Side-chain replacements in a minibinder against glutaredoxin

The target is glutaredoxin from Gammaproteobacteria.

Target sequence: MAKIEIYTKHYCPHCKAAKHTLKRLGLTYREIEVSDNPTRLNEMKNRSQRRTVPQIFVGDHHVGGNDDLVASIRSGNFEQILERQGITHNAK

Starting binder: SPAAIAKRRFLRVVRRHYGRYVDMRKFEDFVDDLARSPYSDEIKVEIMLDELDSIKRAANGGEDGDEGEEAAEARAEARRAFRRFLAQVRAQR

Co-folded model of the target and the binder:
């Protein structure tokens, strides 16, 4: 079961970029596509308190969108979040 | 302009092969946003192809569509046309 979840839409370069980043880090994730799916969109809004995609979660922790993901990686916070959640990734 | 011509040719390729799956107005906006993005051309190509694959899969109820030789050729043609477009965008800089 993937602990990392990403909410996406079609026609969203930032969504694709965020997925690309997670794949390059060797992380598995569950993609929750919200295009034309009000239930999934409302789920995202309730969990994130945001209206836009992408939205990235590690377990119940809200990382944010693509800019937030990049910032958390650069600061080292993302790695700390992964460690606290017991998430491992493939060796490089 | 050469970039505008190359973009129009790329969009014709997409419309011909993927037009029944793709909202072409939204796709053109996506292409413009992607071209302006700070990613390398290689990453832009992968993002574009993944988008076409994703839209086709969603239209087919999550199932893979036709994966035969014709589908592979359409995908390769889209890749080539998009690379030509990106090359023209770079040449104008």

All structures and binding effects described here are computed predictions rather than measurements.

The first variant combines Y39H and I55S. The binder's Tyr39, in a loop, rests against target Ala17, and Ile55, in helix 3, against target His10 and Tyr11. Predicted binding is reduced, so the starting design remains the reference, meaning the best design so far. The variant cannot be placed reliably on the target. Lost nonpolar contact is a plausible cause, but neither replacement can be singled out.

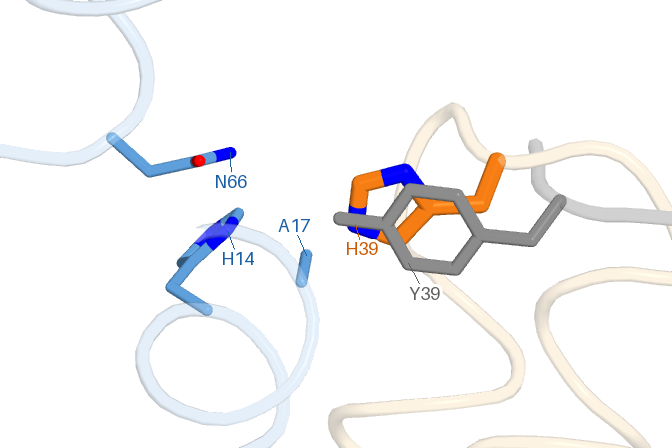
Y39H beside target His14, Ala17 and Asn66, with the old side chain gray, the new one orange and target residues blue. These views use one predicted model apiece and draw its polar contacts as dashes; only those that persist from model to model count as bonds in the text.

D50G and E51A change two acids in binder helix 3. Asp50 forms salt bridges with target Lys16 and Lys19, while Glu51 pairs with Lys16, touches target His10 and hydrogen-bonds to the backbone of target Tyr11. Predicted affinity decreases sharply, and the pair is dropped. No dependable complex emerges. Losing both charges probably matters, and glycine may also loosen the helix.

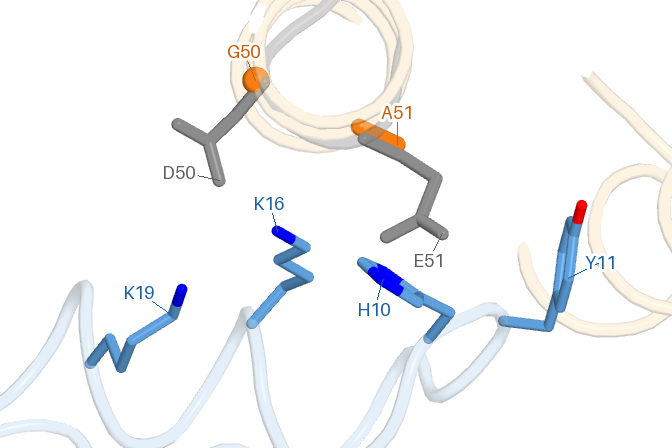
D50G and E51A laid onto the earlier design's pose, with target His10, Tyr11, Lys16 and Lys19.

E51M replaces that same glutamate, together with F82Y in helix 4, where Phe82 has no lasting target contact. Predicted binding is essentially unchanged, and the reference stays. Met51 lies against target Tyr11 and Lys16, while Tyr82 remains out of steady contact. Binder Val22 gains contact with Tyr11 as Ile55 loses it, and binder Tyr39 reaches target His14. The new packing may offset the lost salt bridge and hydrogen bond.

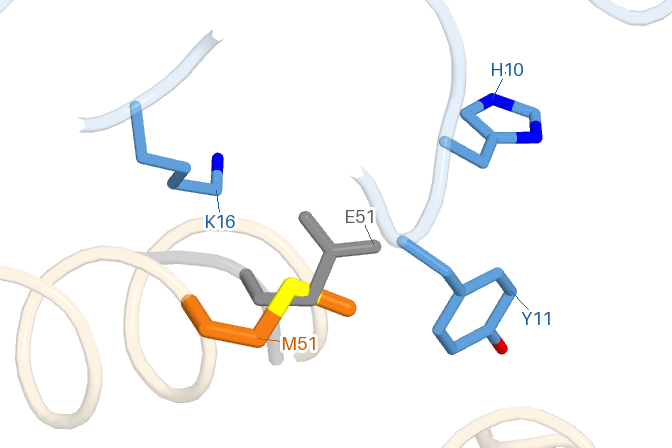
E51M with target His10, Tyr11 and Lys16.

The next variant pairs D33E with I55H. Asp33, in binder helix 2, only grazes target Pro13, whereas Ile55 contacts target His10 and Tyr11. This is expected to be a stronger binder and becomes the reference. Glu33 now sits against Pro13, His55 keeps both of the isoleucine's partners, and binder Glu51 adds packing against Tyr11. Glutamate's extra reach may help, though the two replacements are not tested separately.

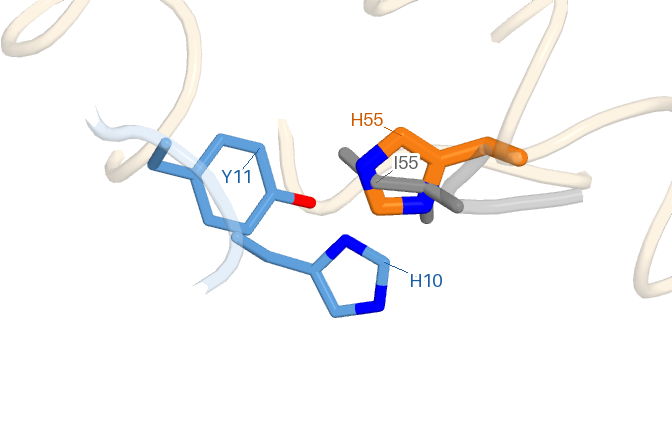
I55H with target His10 and Tyr11.

S54K puts a positive charge in helix 3, where Ser54 now makes only slight contact with target Lys16. The replacement is predicted to be damaging and is not kept. Lys54 forms a salt bridge with target Glu31 but also comes close to target Lys19. Repulsion from the target's lysines probably outweighs the new pairing.

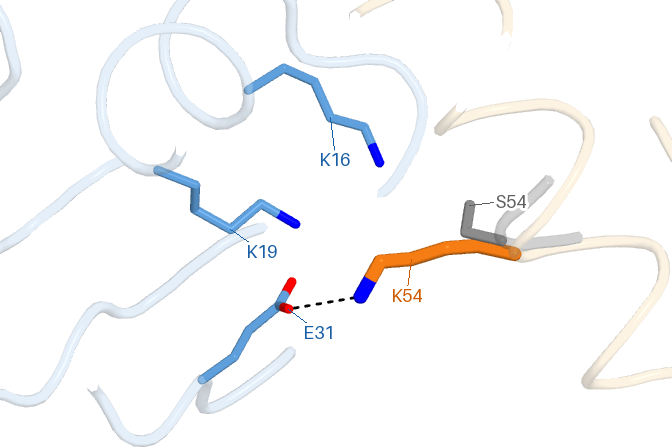
S54K with target Lys16, Lys19 and Glu31.

L34V shortens a helix 2 side chain that leans on target Pro13. Predicted affinity decreases, so leucine stays. Val34 still touches Pro13, but binder Ile47 loses target Ala17, while binder Asp50 gains packing against target Lys16. The smaller, beta-branched valine may fill the space less well or suit the helix less.

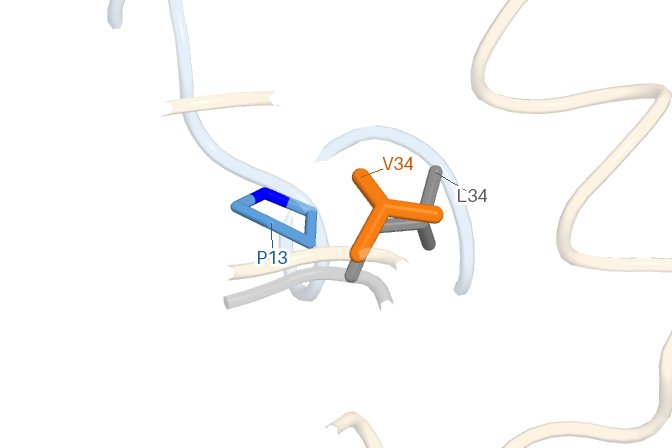
L34V with target Pro13.

E46L replaces a helix 3 glutamate that hydrogen-bonds to target His20. Predicted binding is improved, and Leu46 is carried forward. The leucine only brushes His20, so its own contact does not explain the gain. Binder Asp50 picks up packing against target Lys16, but that also happens in the two preceding, weaker variants.

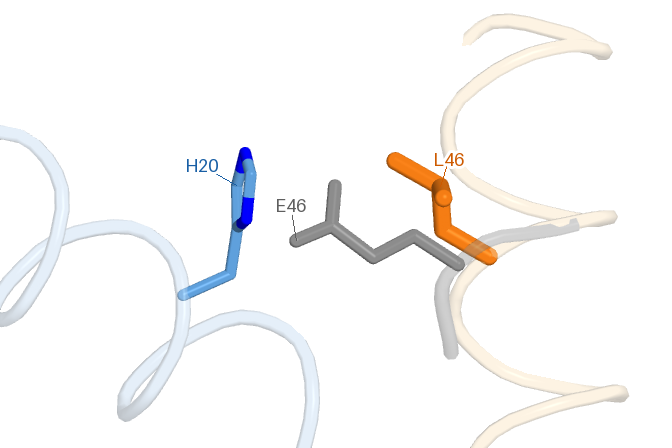
E46L with target His20.

S37M enlarges a binder loop residue that scarcely reaches target Pro13 and His14. It is expected to help, and joins the reference. Met37 packs against both, binder Phe30 gains contact with target Lys16, and binder Glu33 hydrogen-bonds to His14. In exchange, binder Tyr39 releases His14 and binder Phe27 releases target Tyr11. The flexible, nonpolar methionine probably covers a surface that serine is too short to use.

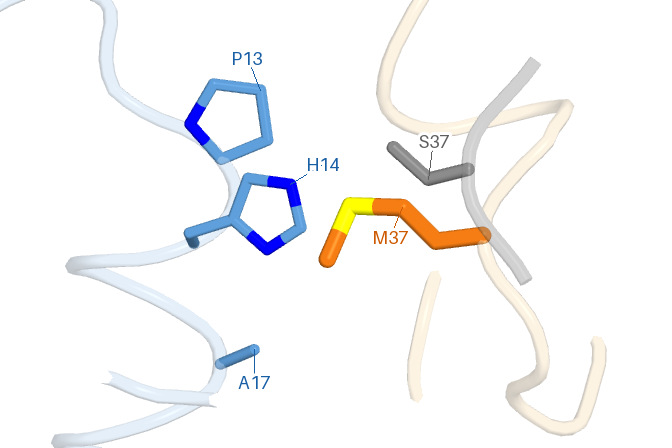
S37M with target Pro13, His14 and Ala17.

S54D returns to the binder serine at the edge of target Lys16. Predicted affinity increases, making this the new reference. Asp54 forms a salt bridge with Lys16, alongside binder Asp50 and Glu51. Together with the lysine result, this suggests that the sign of the charge matters here, with an acid complementing the positive surface opposite.

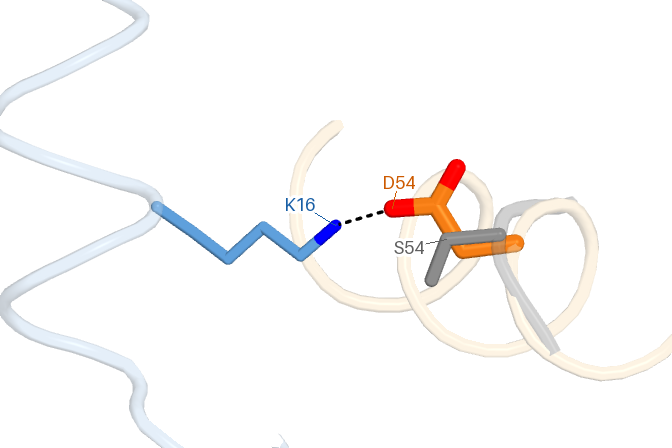
S54D with target Lys16.

In helix 3, I43H replaces an isoleucine in marginal contact with target His20. The variant is expected to be a weaker binder and is set aside. His43 touches His20 just as lightly, so the contacts leave the loss unexplained.

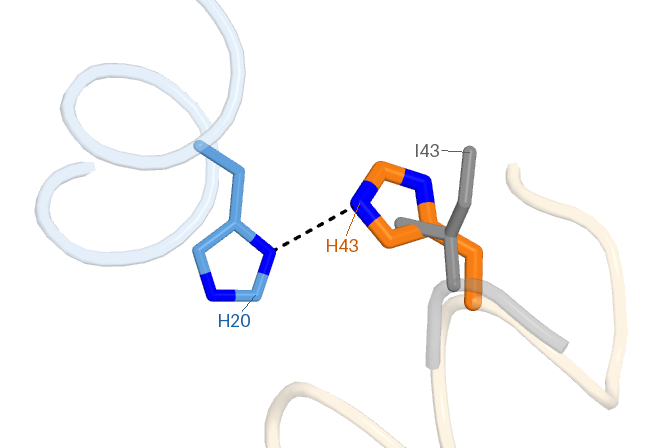
I43H with target His20.

E51M now comes alone, at a point where binder Glu51 holds the backbone of target Tyr11 and pairs with target Lys16. Predicted binding is reduced, and glutamate is retained. Met51 touches Tyr11 but makes neither polar interaction. Unlike in the earlier, tolerated variant, it also lacks packing against Lys16, and no contacts appear elsewhere. That may explain the difference, though both the background and position 82 differ.

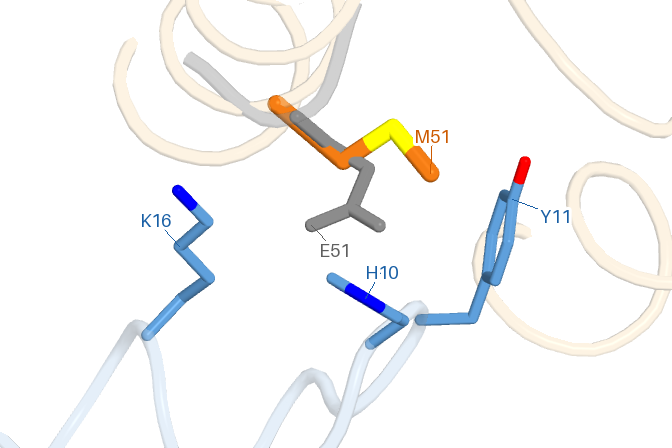
E51M with target His10, Tyr11 and Lys16.

V22L lengthens a binder loop residue that just grazes target Tyr11. It is predicted to be tolerated, with no clear gain, so the reference stands. Leu22 engages Tyr11 no more closely, which probably explains the lack of effect.

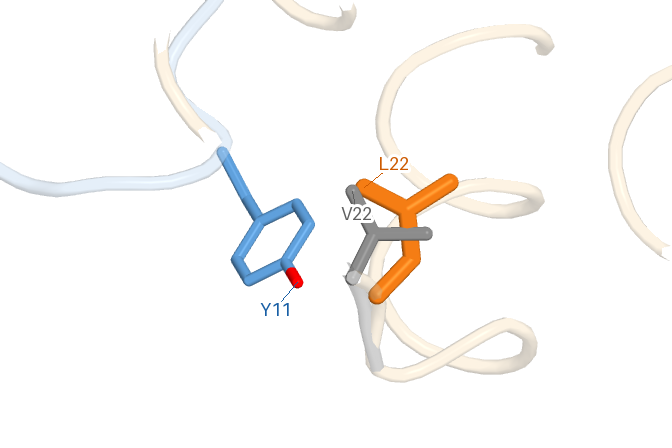
V22L with target Tyr11.

L34V is tried again on the updated reference, where binder Leu34 still rests on target Pro13. Once more it is expected to hurt and is discarded. Val34 keeps the contact, and nothing else is visibly lost. The earlier loss at target Ala17 therefore cannot be the whole reason, whereas poorer filling or lower helix propensity would fit both results.

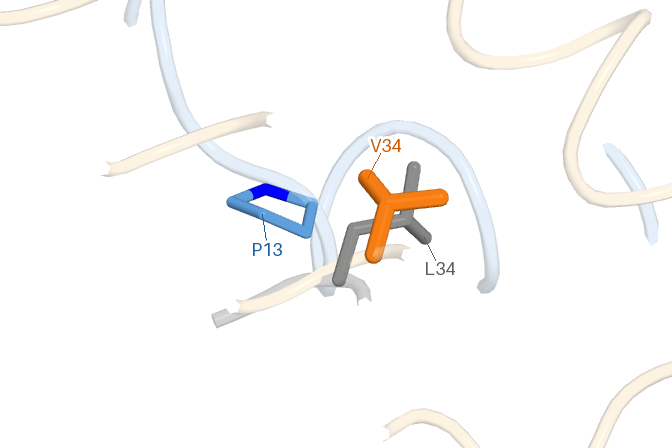
L34V beside target Pro13.

V22Y and D23W put two aromatic rings in the binder loop, where Val22 skims target Tyr11 and Asp23 hydrogen-bonds to it through the binder backbone. Predicted affinity decreases, and neither is kept. Trp23 lies against Tyr11 without that bond, and Tyr22 finds no steady partner. Binder Glu51 loses its hydrogen bond to Tyr11, and binder His55 its packing there. The added bulk seems to disrupt more than it supplies.

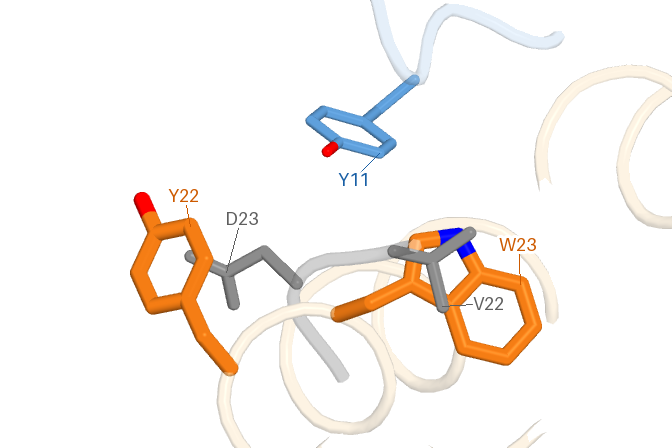
V22Y and D23W with target Tyr11.

I47E introduces an acid into helix 3, where Ile47 lies against target Lys16 and Ala17. It is predicted to be severely damaging, so isoleucine stays. Glu47 contacts Lys16 and target His20, but leaves Ala17 and forms no salt bridge. Hydrogen bonds from binder Glu33 to target His14 and from binder Tyr39 to target Asn66 also disappear. The likely cost is an unpaired charge in a nonpolar packing site.

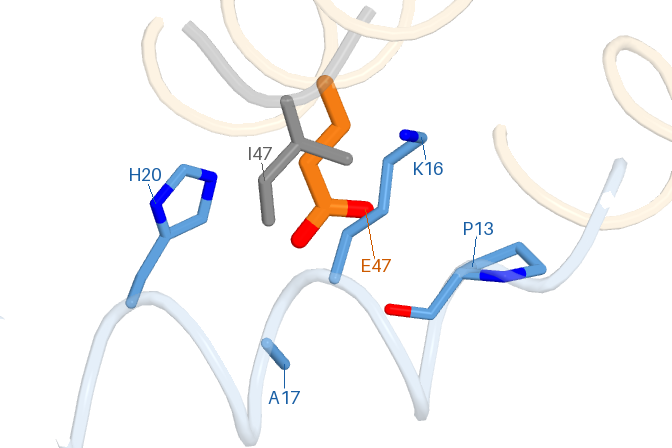
I47E with target Pro13, Lys16, Ala17 and His20.

I47L swaps the same isoleucine, over target Lys16 and Ala17, for its isomer. Predicted binding is about unchanged, and the reference keeps Ile47. Leu47 preserves both contacts and adds target His20, suggesting that nonpolar character matters more here than exact branching.

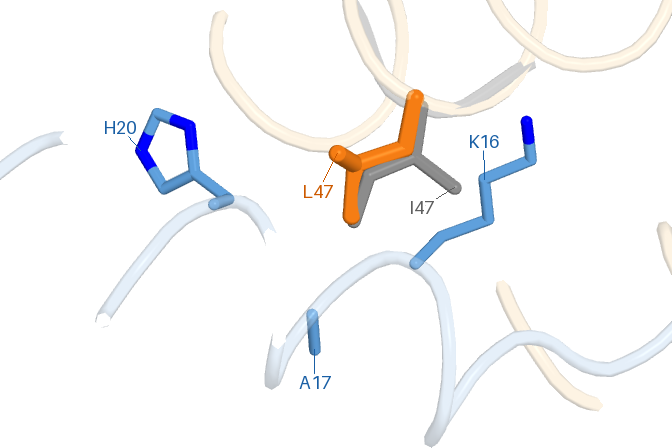
I47L with target Lys16, Ala17 and His20.

F30W enlarges the helix 2 ring that nestles among target Tyr11, Cys12, Pro13 and Lys16. Predicted binding is greatly reduced, and the replacement is rejected. There is no reliable bound arrangement to inspect, but tryptophan is plausibly too large for the space phenylalanine fills.

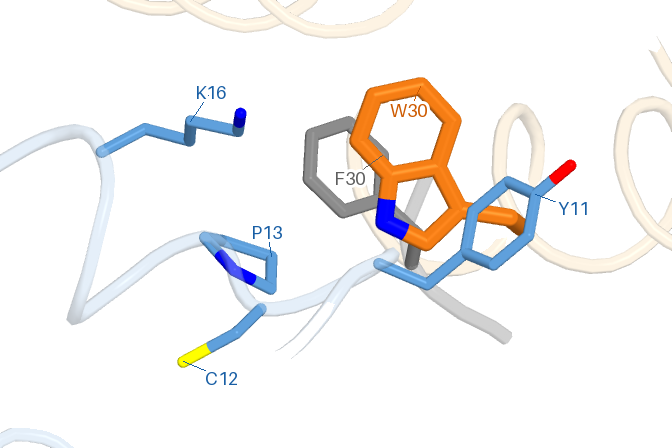
F30W with target Tyr11, Cys12, Pro13 and Lys16.

The best design overall carries D33E, S37M, E46L, S54D and I55H. It is expected to be a much stronger binder than the start, and its interface is modelled with confidence.

Final binder: SPAAIAKRRFLRVVRRHYGRYVDMRKFEDFVDELARMPYSDEIKVLIMLDELDDHKRAANGGEDGDEGEEAAEARAEARRAFRRFLAQVRAQR

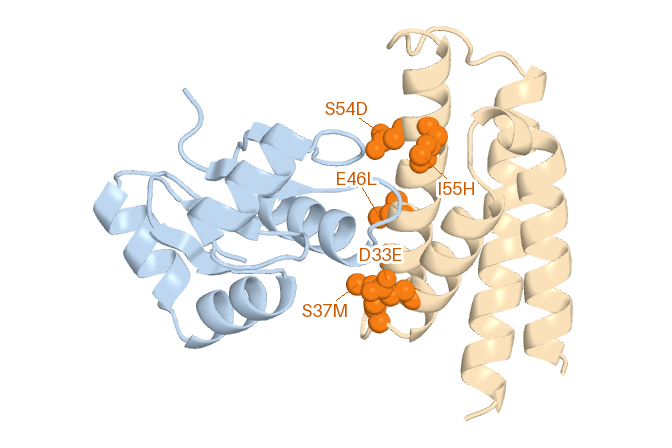
The final complex, with the target pale blue, the binder pale orange and side chains that differ from the start as orange spheres.

Against this target, the predictions favor close-fitting nonpolar side chains over the stretch from target Tyr11 to Ala17. On the binder, that means phenylalanine at 30, leucine at 34, methionine at 37, and isoleucine or leucine at 47. They also favor acids at binder positions 50, 51 and 54 around target Lys16, with Glu51 additionally holding the target backbone.

Around this center, the favored design has Lys26, His55 and the backbone of Asp23 meeting target Tyr11, Glu33 bonding to target His14, and Tyr39 spanning target Ala17 and Asn66, though their individual contributions are not isolated. Binder Ile43 and Leu46 are preferred over histidine and glutamate respectively, for reasons the contacts do not reveal. The predictions disfavor lysine at 54, an acid at 47, valine at 34, tryptophan at 30, paired aromatics at 22 and 23, and removing the acids at 50 and 51 together.